Engineer: The target is a DUF4307 domain-containing protein from Actinomycetota: MSVEFDYNDRYGIKPANRWRPVALSILIAGTAWLLWAGLHHARPEITSRLISFEVSSDREIVIRYEATRRDPDRKLTCTLVARDIEKLIVGQIDDVVPAGESQINRSTPIPTRNLAATASVLRCL

The starting binder is a nanobody: QVQLQESGGGLVQAGGSLRLSCAASGTDFSIVLTGWYRQAPGKERELVAGIYRSGVTSYADSVKGRFTISRDNAKNTVYLQMNSLKPEDTAVYYCAVFAFDYDDDGDLYRYWGQGTQVTVSS

In silico complex, binder last:
Amino acid sequence: MSVEFDYNDRYGIKPANRWRPVALSILIAGTAWLLWAGLHHARPEITSRLISFEVSSDREIVIRYEATRRDPDRKLTCTLVARDIEKLIVGQIDDVVPAGESQINRSTPIPTRNLAATASVLRCL
Amino acid sequence: QVQLQESGGGLVQAGGSLRLSCAASGTDFSIVLTGWYRQAPGKERELVAGIYRSGVTSYADSVKGRFTISRDNAKNTVYLQMNSLKPEDTAVYYCAVFAFDYDDDGDLYRYWGQGTQVTVSS
């Protein structure tokens, strides 16, 4: 019976051990919340990505791009630029994306004053 | 990496014709433009002609109507047909390939061939 008393001493100390599941739950929840908060700060409100482009003539380049917005009710204005082989801007337009979807794929012609080599998304706001 | 093999240069009399070839290896869809540049002695390298993946072409004013750029996609080869050659066309002709990196930052990389001499005698 003294061995069980030693065992009960361990379990007597372990009324604090009833707190172990609660403490672990708090630690896990706190860690999950910190990870969520860290991921939230790492996720930008608006992103854009170039998919491709194709020069269709000496005065036009067609850009395909993807834009994402965290708030689908937010209208986006994406500035699209076309550059020549010397990286000088030869065309620039604003492509207005109305509210609706969070992830948008668009194919937009950019008129240029001279032959373009590349197109890109400068920004979406 | 892009590797370029140029051929077809040589000596020709004024009014004659040459056909330059530029075969590219080591690339795929990233090539957006292939061009021919030339550099005469003591002068800067200048763009002569270019062809885009779409088939759109461009030419320097000094060669319009005389030079024709074309592409054979099966051979991954771009040709420059040079007609009505003049002594002023004498230069080293360089093939250049412009490859686009579609990563987020996107940039245009230019690769040069070693050049081929074209000499037009009067």

How does it sit?

Analyst: Every structure and binding effect here is a computational prediction, not a measurement. Numbering runs sequentially along each chain, without an antibody scheme.

Binder Val32 in CDR1, with Phe100 and Tyr102 in CDR3, gathers around target Phe53. Both binder rings also meet target Leu50. In CDR2, Tyr52, Arg53 and Ser54 hydrogen-bond to the target's backbone, while Val56 lies along target Val55 to Ser57. Binder Asp107 forms a salt bridge with target Lys87, and binder Leu108 touches target Thr118.

Engineer: Does changing the binder's valine 32 to tyrosine, valine 56 to leucine and tyrosine 102 to glutamate improve binding, or is it a liability?

Analyst: It's a large predicted liability. The original residues cover target Phe53 and its surroundings, but this candidate has no reliable placement, so contacts cannot identify the culprit.

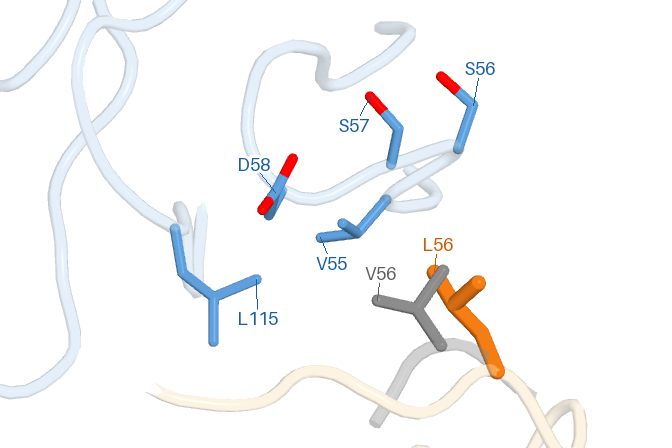
Valine 56 to leucine is shown with the old side chain gray, the new orange, and target Val55 to Asp58 and Leu115 blue. Dashes in these pictures mark polar contacts in a single prediction; the description keeps to bonds found in a majority of the models.

Engineer: What's your best estimate: does tyrosine 52 to alanine with phenylalanine 100 to tyrosine strengthen, weaken or preserve binding?

Analyst: Strengthens, by this prediction, making it the incumbent. Binder Tyr100 keeps the old ring's contacts. Ala52 retains only target Val55, but binder Leu33 now reaches target Ile85 and Leu115. Removing bulk may let the loops settle closer.

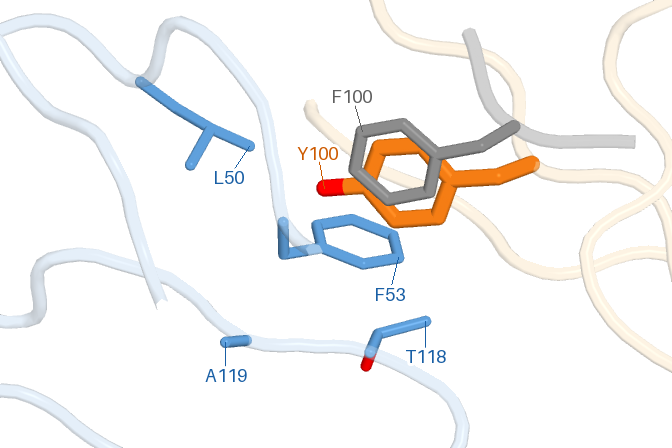
Phenylalanine 100 to tyrosine, beside target Leu50, Phe53 and Thr118.

Engineer: What happens to affinity with leucine 33 to valine and arginine 110 to asparagine?

Analyst: Predicted affinity holds about steady, and the incumbent stays. Binder Val33 keeps target Ile85 and trades Leu115 for Ala117. Binder position 110 exchanges a salt bridge with target Glu86 for a hydrogen bond to Ile85's backbone, perhaps an even trade.

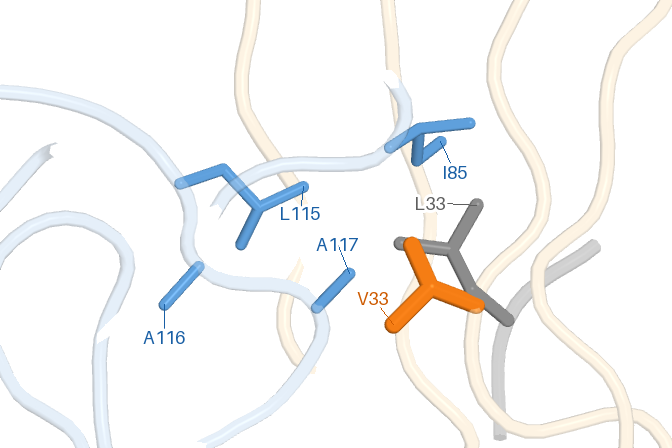
Leucine 33 to valine, beside target Ile85, Leu115 and Ala117.

Engineer: Should phenylalanine 98 to tyrosine with tyrosine 100 to tryptophan be considered a gain-of-binding candidate?

Analyst: No, predicted binding drops sharply, and no dependable pose emerges. A hydroxyl may suit hydrophobic target Ile85 poorly, or tryptophan may crowd target Phe53.

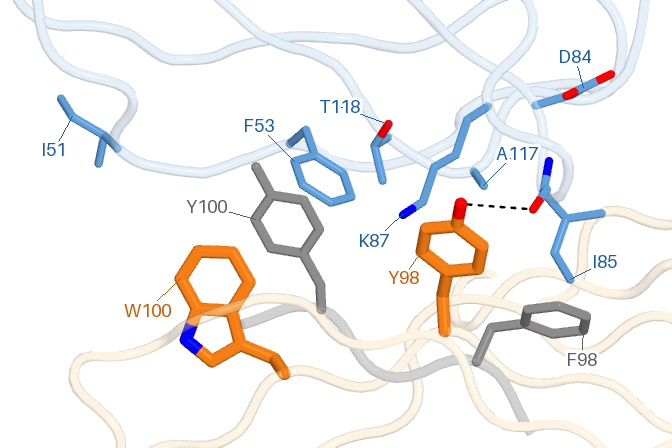
Phenylalanine 98 to tyrosine and tyrosine 100 to tryptophan, near target Phe53, Ile85 and Thr118.

Engineer: Do arginine 53 to isoleucine, phenylalanine 98 to isoleucine and tyrosine 100 to leucine cost us anything?

Analyst: Yes, predicted binding is weaker. Binder Ile98 still meets target Ile85, and binder position 53 has no lasting partner either way. Leu100 lets go of target Leu50, Phe53 and Thr118, which new framework contacts with target Glu86 apparently cannot offset.

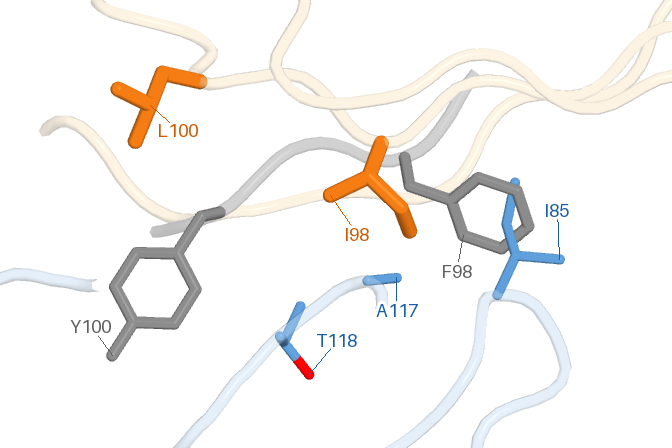
Tyrosine 100 to leucine and phenylalanine 98 to isoleucine, near target Ile85 and Thr118, with the old binder overlaid on the new pose.

Engineer: True or false: serine 54 to arginine, valine 56 to glutamate and tyrosine 100 to glutamine would cost some binding.

Analyst: True, the predicted loss is large. The docking is uncertain, but polar replacements for binder Val56 and Tyr100 plausibly sacrifice hydrophobic packing.

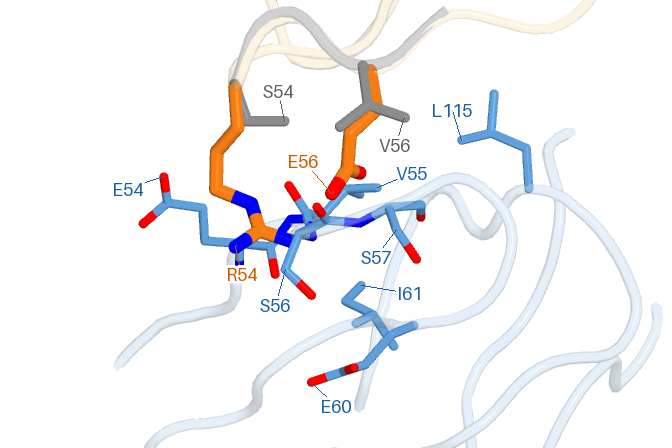
Valine 56 to glutamate and serine 54 to arginine, overlaid on the earlier pose, near target Glu54 to Ser57.

Engineer: Is serine 54 to lysine with tyrosine 100 to aspartate an improvement or a liability?

Analyst: A severe predicted liability, with no trustworthy pose. Lysine could complement target Glu54, but aspartate puts a charge where a ring covers target Leu50 and Phe53, probably a costly exchange.

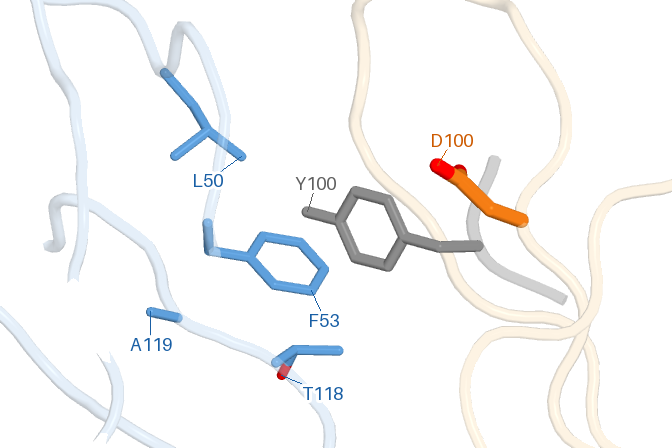
Tyrosine 100 to aspartate, beside target Leu50, Phe53 and Thr118.

Engineer: Would you estimate that tyrosine 100 to leucine with tyrosine 102 to threonine strengthens, weakens or preserves binding?

Analyst: Weakens greatly, by this prediction. Both tyrosines rest against target Leu50 and Phe53. Leucine keeps only Phe53 and threonine disengages, suggesting that smaller side chains cannot span this patch.

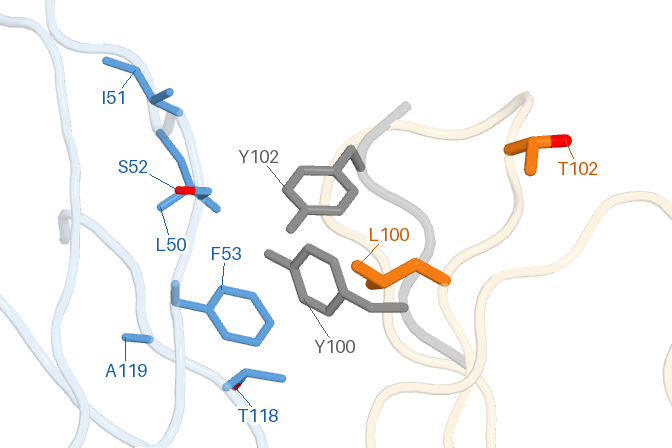
Tyrosine 100 to leucine and tyrosine 102 to threonine, near target Leu50 and Phe53.

Engineer: How does affinity respond to tyrosine 102 to tryptophan and leucine 108 to valine?

Analyst: Computed affinity falls. Binder Trp102 keeps target Leu50 and Phe53 and adds Ser52. Binder Val108, however, leaves target Ile85 and only grazes Lys87 and Thr118, so its shorter reach may be responsible.

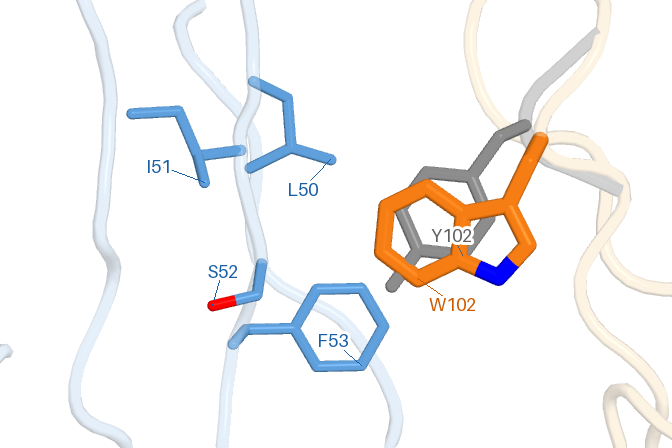
Tyrosine 102 to tryptophan, along target Leu50 to Phe53.

Engineer: Does valine 56 to asparagine with tyrosine 100 to tryptophan count as a gain of binding?

Analyst: No, it loses heavily in the prediction and cannot be placed with confidence. Added polarity near target Val55 or added bulk near target Phe53 could be at fault.

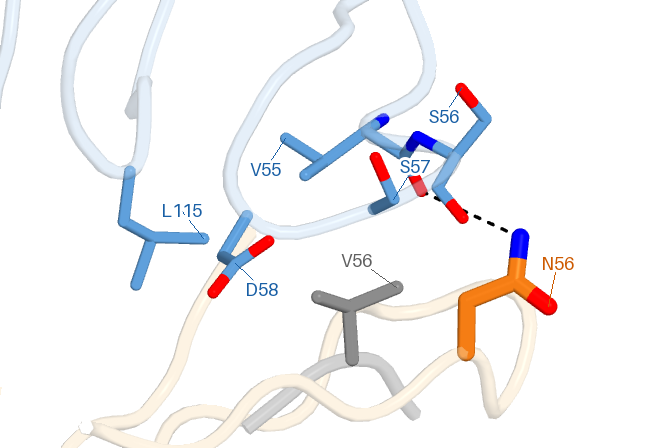
Valine 56 to asparagine, beside target Val55 to Asp58.

Engineer: Is there any cost to serine 54 to threonine with tyrosine 100 to glycine?

Analyst: Yes, much of the predicted binding is lost. Binder Thr54 preserves the hydrogen bond to target Val55's backbone. Glycine has no side chain to cover target Leu50, Phe53 and Thr118, making it the likelier cause.

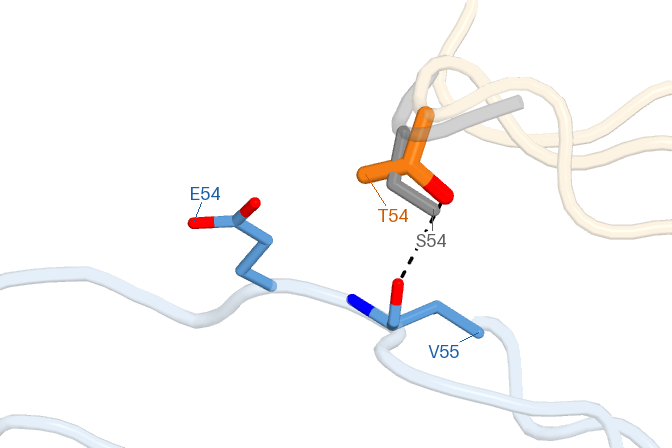
Serine 54 to threonine, beside target Glu54 and Val55.

Engineer: True or false: leucine 33 to methionine with leucine 108 to phenylalanine would sacrifice binding.

Analyst: True, modelled binding declines. Both leucines touch target Ile85, and neither replacement does: methionine meets target Leu115 and Ala117, while phenylalanine turns to target Lys87. Reduced cover over Ile85 may explain it.

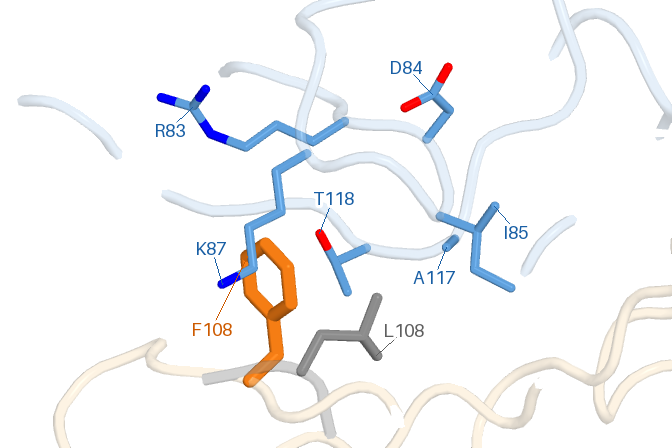
Leucine 108 to phenylalanine, near target Ile85, Lys87 and Thr118.

Engineer: Do valine 56 to methionine and leucine 108 to threonine help binding, or are they a liability?

Analyst: They're a major predicted liability, leaving the pose unresolved. Methionine may be too long for valine's place, and threonine offers target Ile85 less hydrophobic surface.

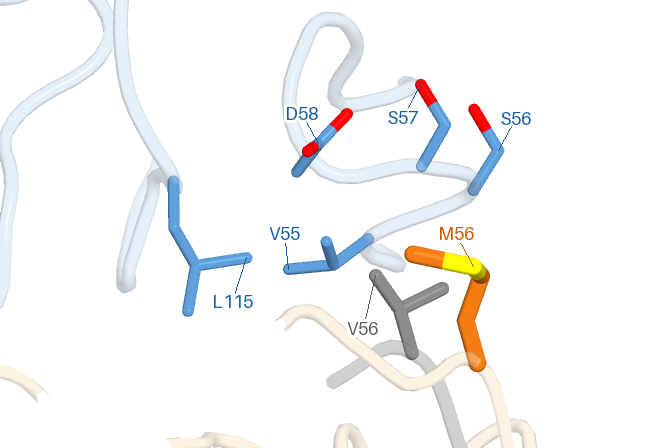
Valine 56 to methionine, beside target Val55 to Asp58.

Engineer: What's your estimate for leucine 33 to isoleucine with serine 54 to tyrosine: stronger, weaker or preserved binding?

Analyst: Roughly preserved, by this prediction, so the incumbent stays. Binder Ile33 keeps target Ile85 and Leu115 and adds Ala117. Binder Tyr54 still touches target Glu54 but loses the backbone hydrogen bond. These effects may cancel, or both be small.

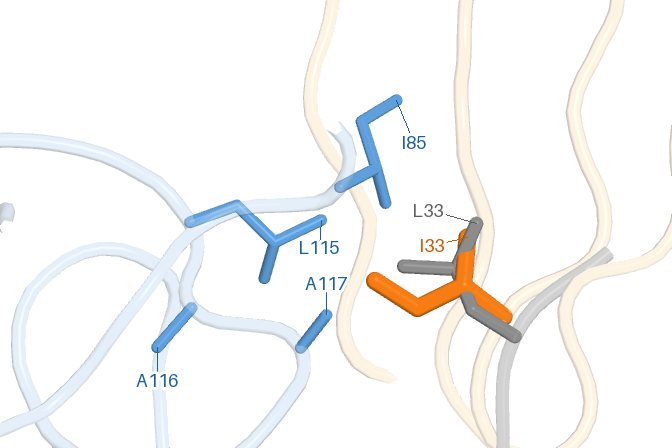
Leucine 33 to isoleucine, beside target Ile85, Leu115 and Ala117.

Engineer: What happens to affinity with leucine 33 to phenylalanine, arginine 53 to serine and tyrosine 100 to phenylalanine?

Analyst: Predicted affinity rises, and this becomes the incumbent. Binder Phe33 keeps target Ile85 and Leu115, binder Phe100 keeps target Leu50, Phe53 and Thr118, and serine, like arginine, has no stable partner. Unchanged partners don't explain the gain, though phenylalanines may fit these hydrophobic surfaces better.

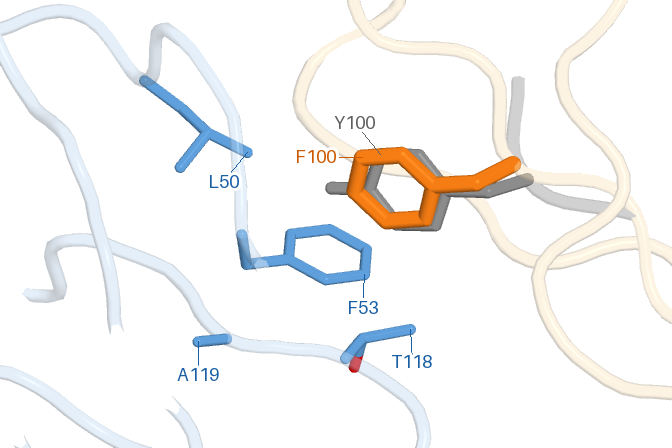
Tyrosine 100 to phenylalanine, beside target Leu50, Phe53 and Thr118.

Engineer: Is valine 32 to isoleucine with valine 56 to alanine a gain-of-binding candidate?

Analyst: No, computed binding falls steeply. Binder Ile32 still meets target Phe53, but alanine keeps only target Ser57, losing Val55, Asp58 and Leu115. Binder Tyr102 also slips off target Leu50. The lost packing probably matters, though neither substitution is isolated.

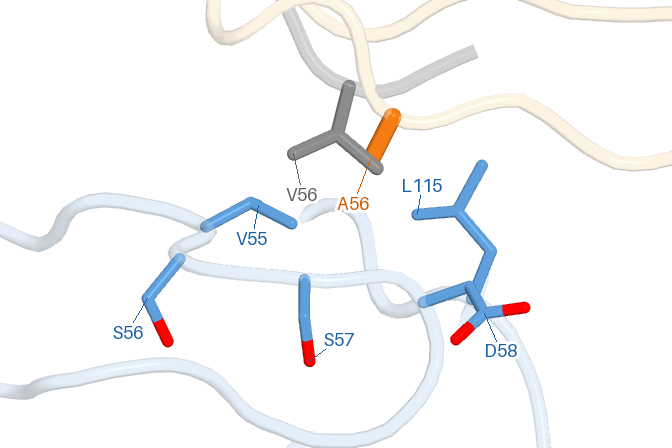
Valine 56 to alanine, beside target Val55 to Asp58 and Leu115.

Engineer: Which design is best overall?

Analyst: The incumbent: QVQLQESGGGLVQAGGSLRLSCAASGTDFSIVFTGWYRQAPGKERELVAGIASSGVTSYADSVKGRFTISRDNAKNTVYLQMNSLKPEDTAVYYCAVFAFDYDDDGDLYRYWGQGTQVTVSS

It carries leucine 33 to phenylalanine, tyrosine 52 to alanine and arginine 53 to serine, with Phe100 restored. Its predicted binding is far better than the starting design's, with moderate confidence in the interface.

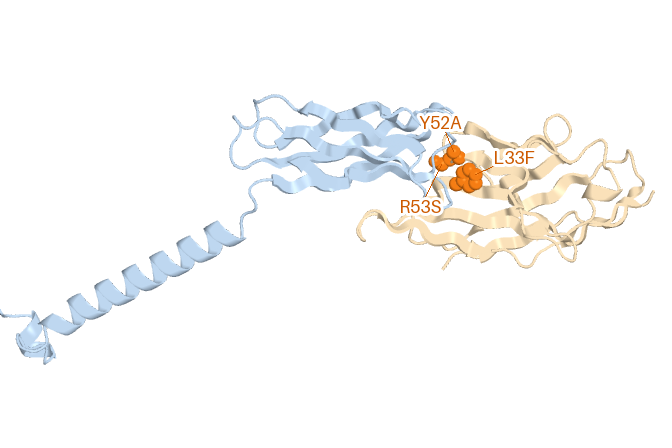
The final complex has the target pale blue, the binder pale orange, and side chains differing from the start as orange spheres.

Engineer: What does this target want from a binder?

Analyst: The predictions favor hydrophobic cover in three places, though substitutions always come in groups, so individual preferences are inferences.

Around target Leu50 and Phe53, they favor phenylalanine or tyrosine at binder position 100, supported by Tyr102 and Val32. Around target Ile85, they favor binder Phe98, Leu108 and a branched or aromatic hydrophobic residue at 33. Along target Val55 to Asp58, they favor binder Val56 beside a small Ala52, while binder Ser54's hydrogen bond appears negotiable.

They argue against tryptophan or non-aromatic residues at binder position 100, against pulling away from target Ile85, and against replacing binder Val56, where larger, smaller and polar side chains all accompany large predicted losses.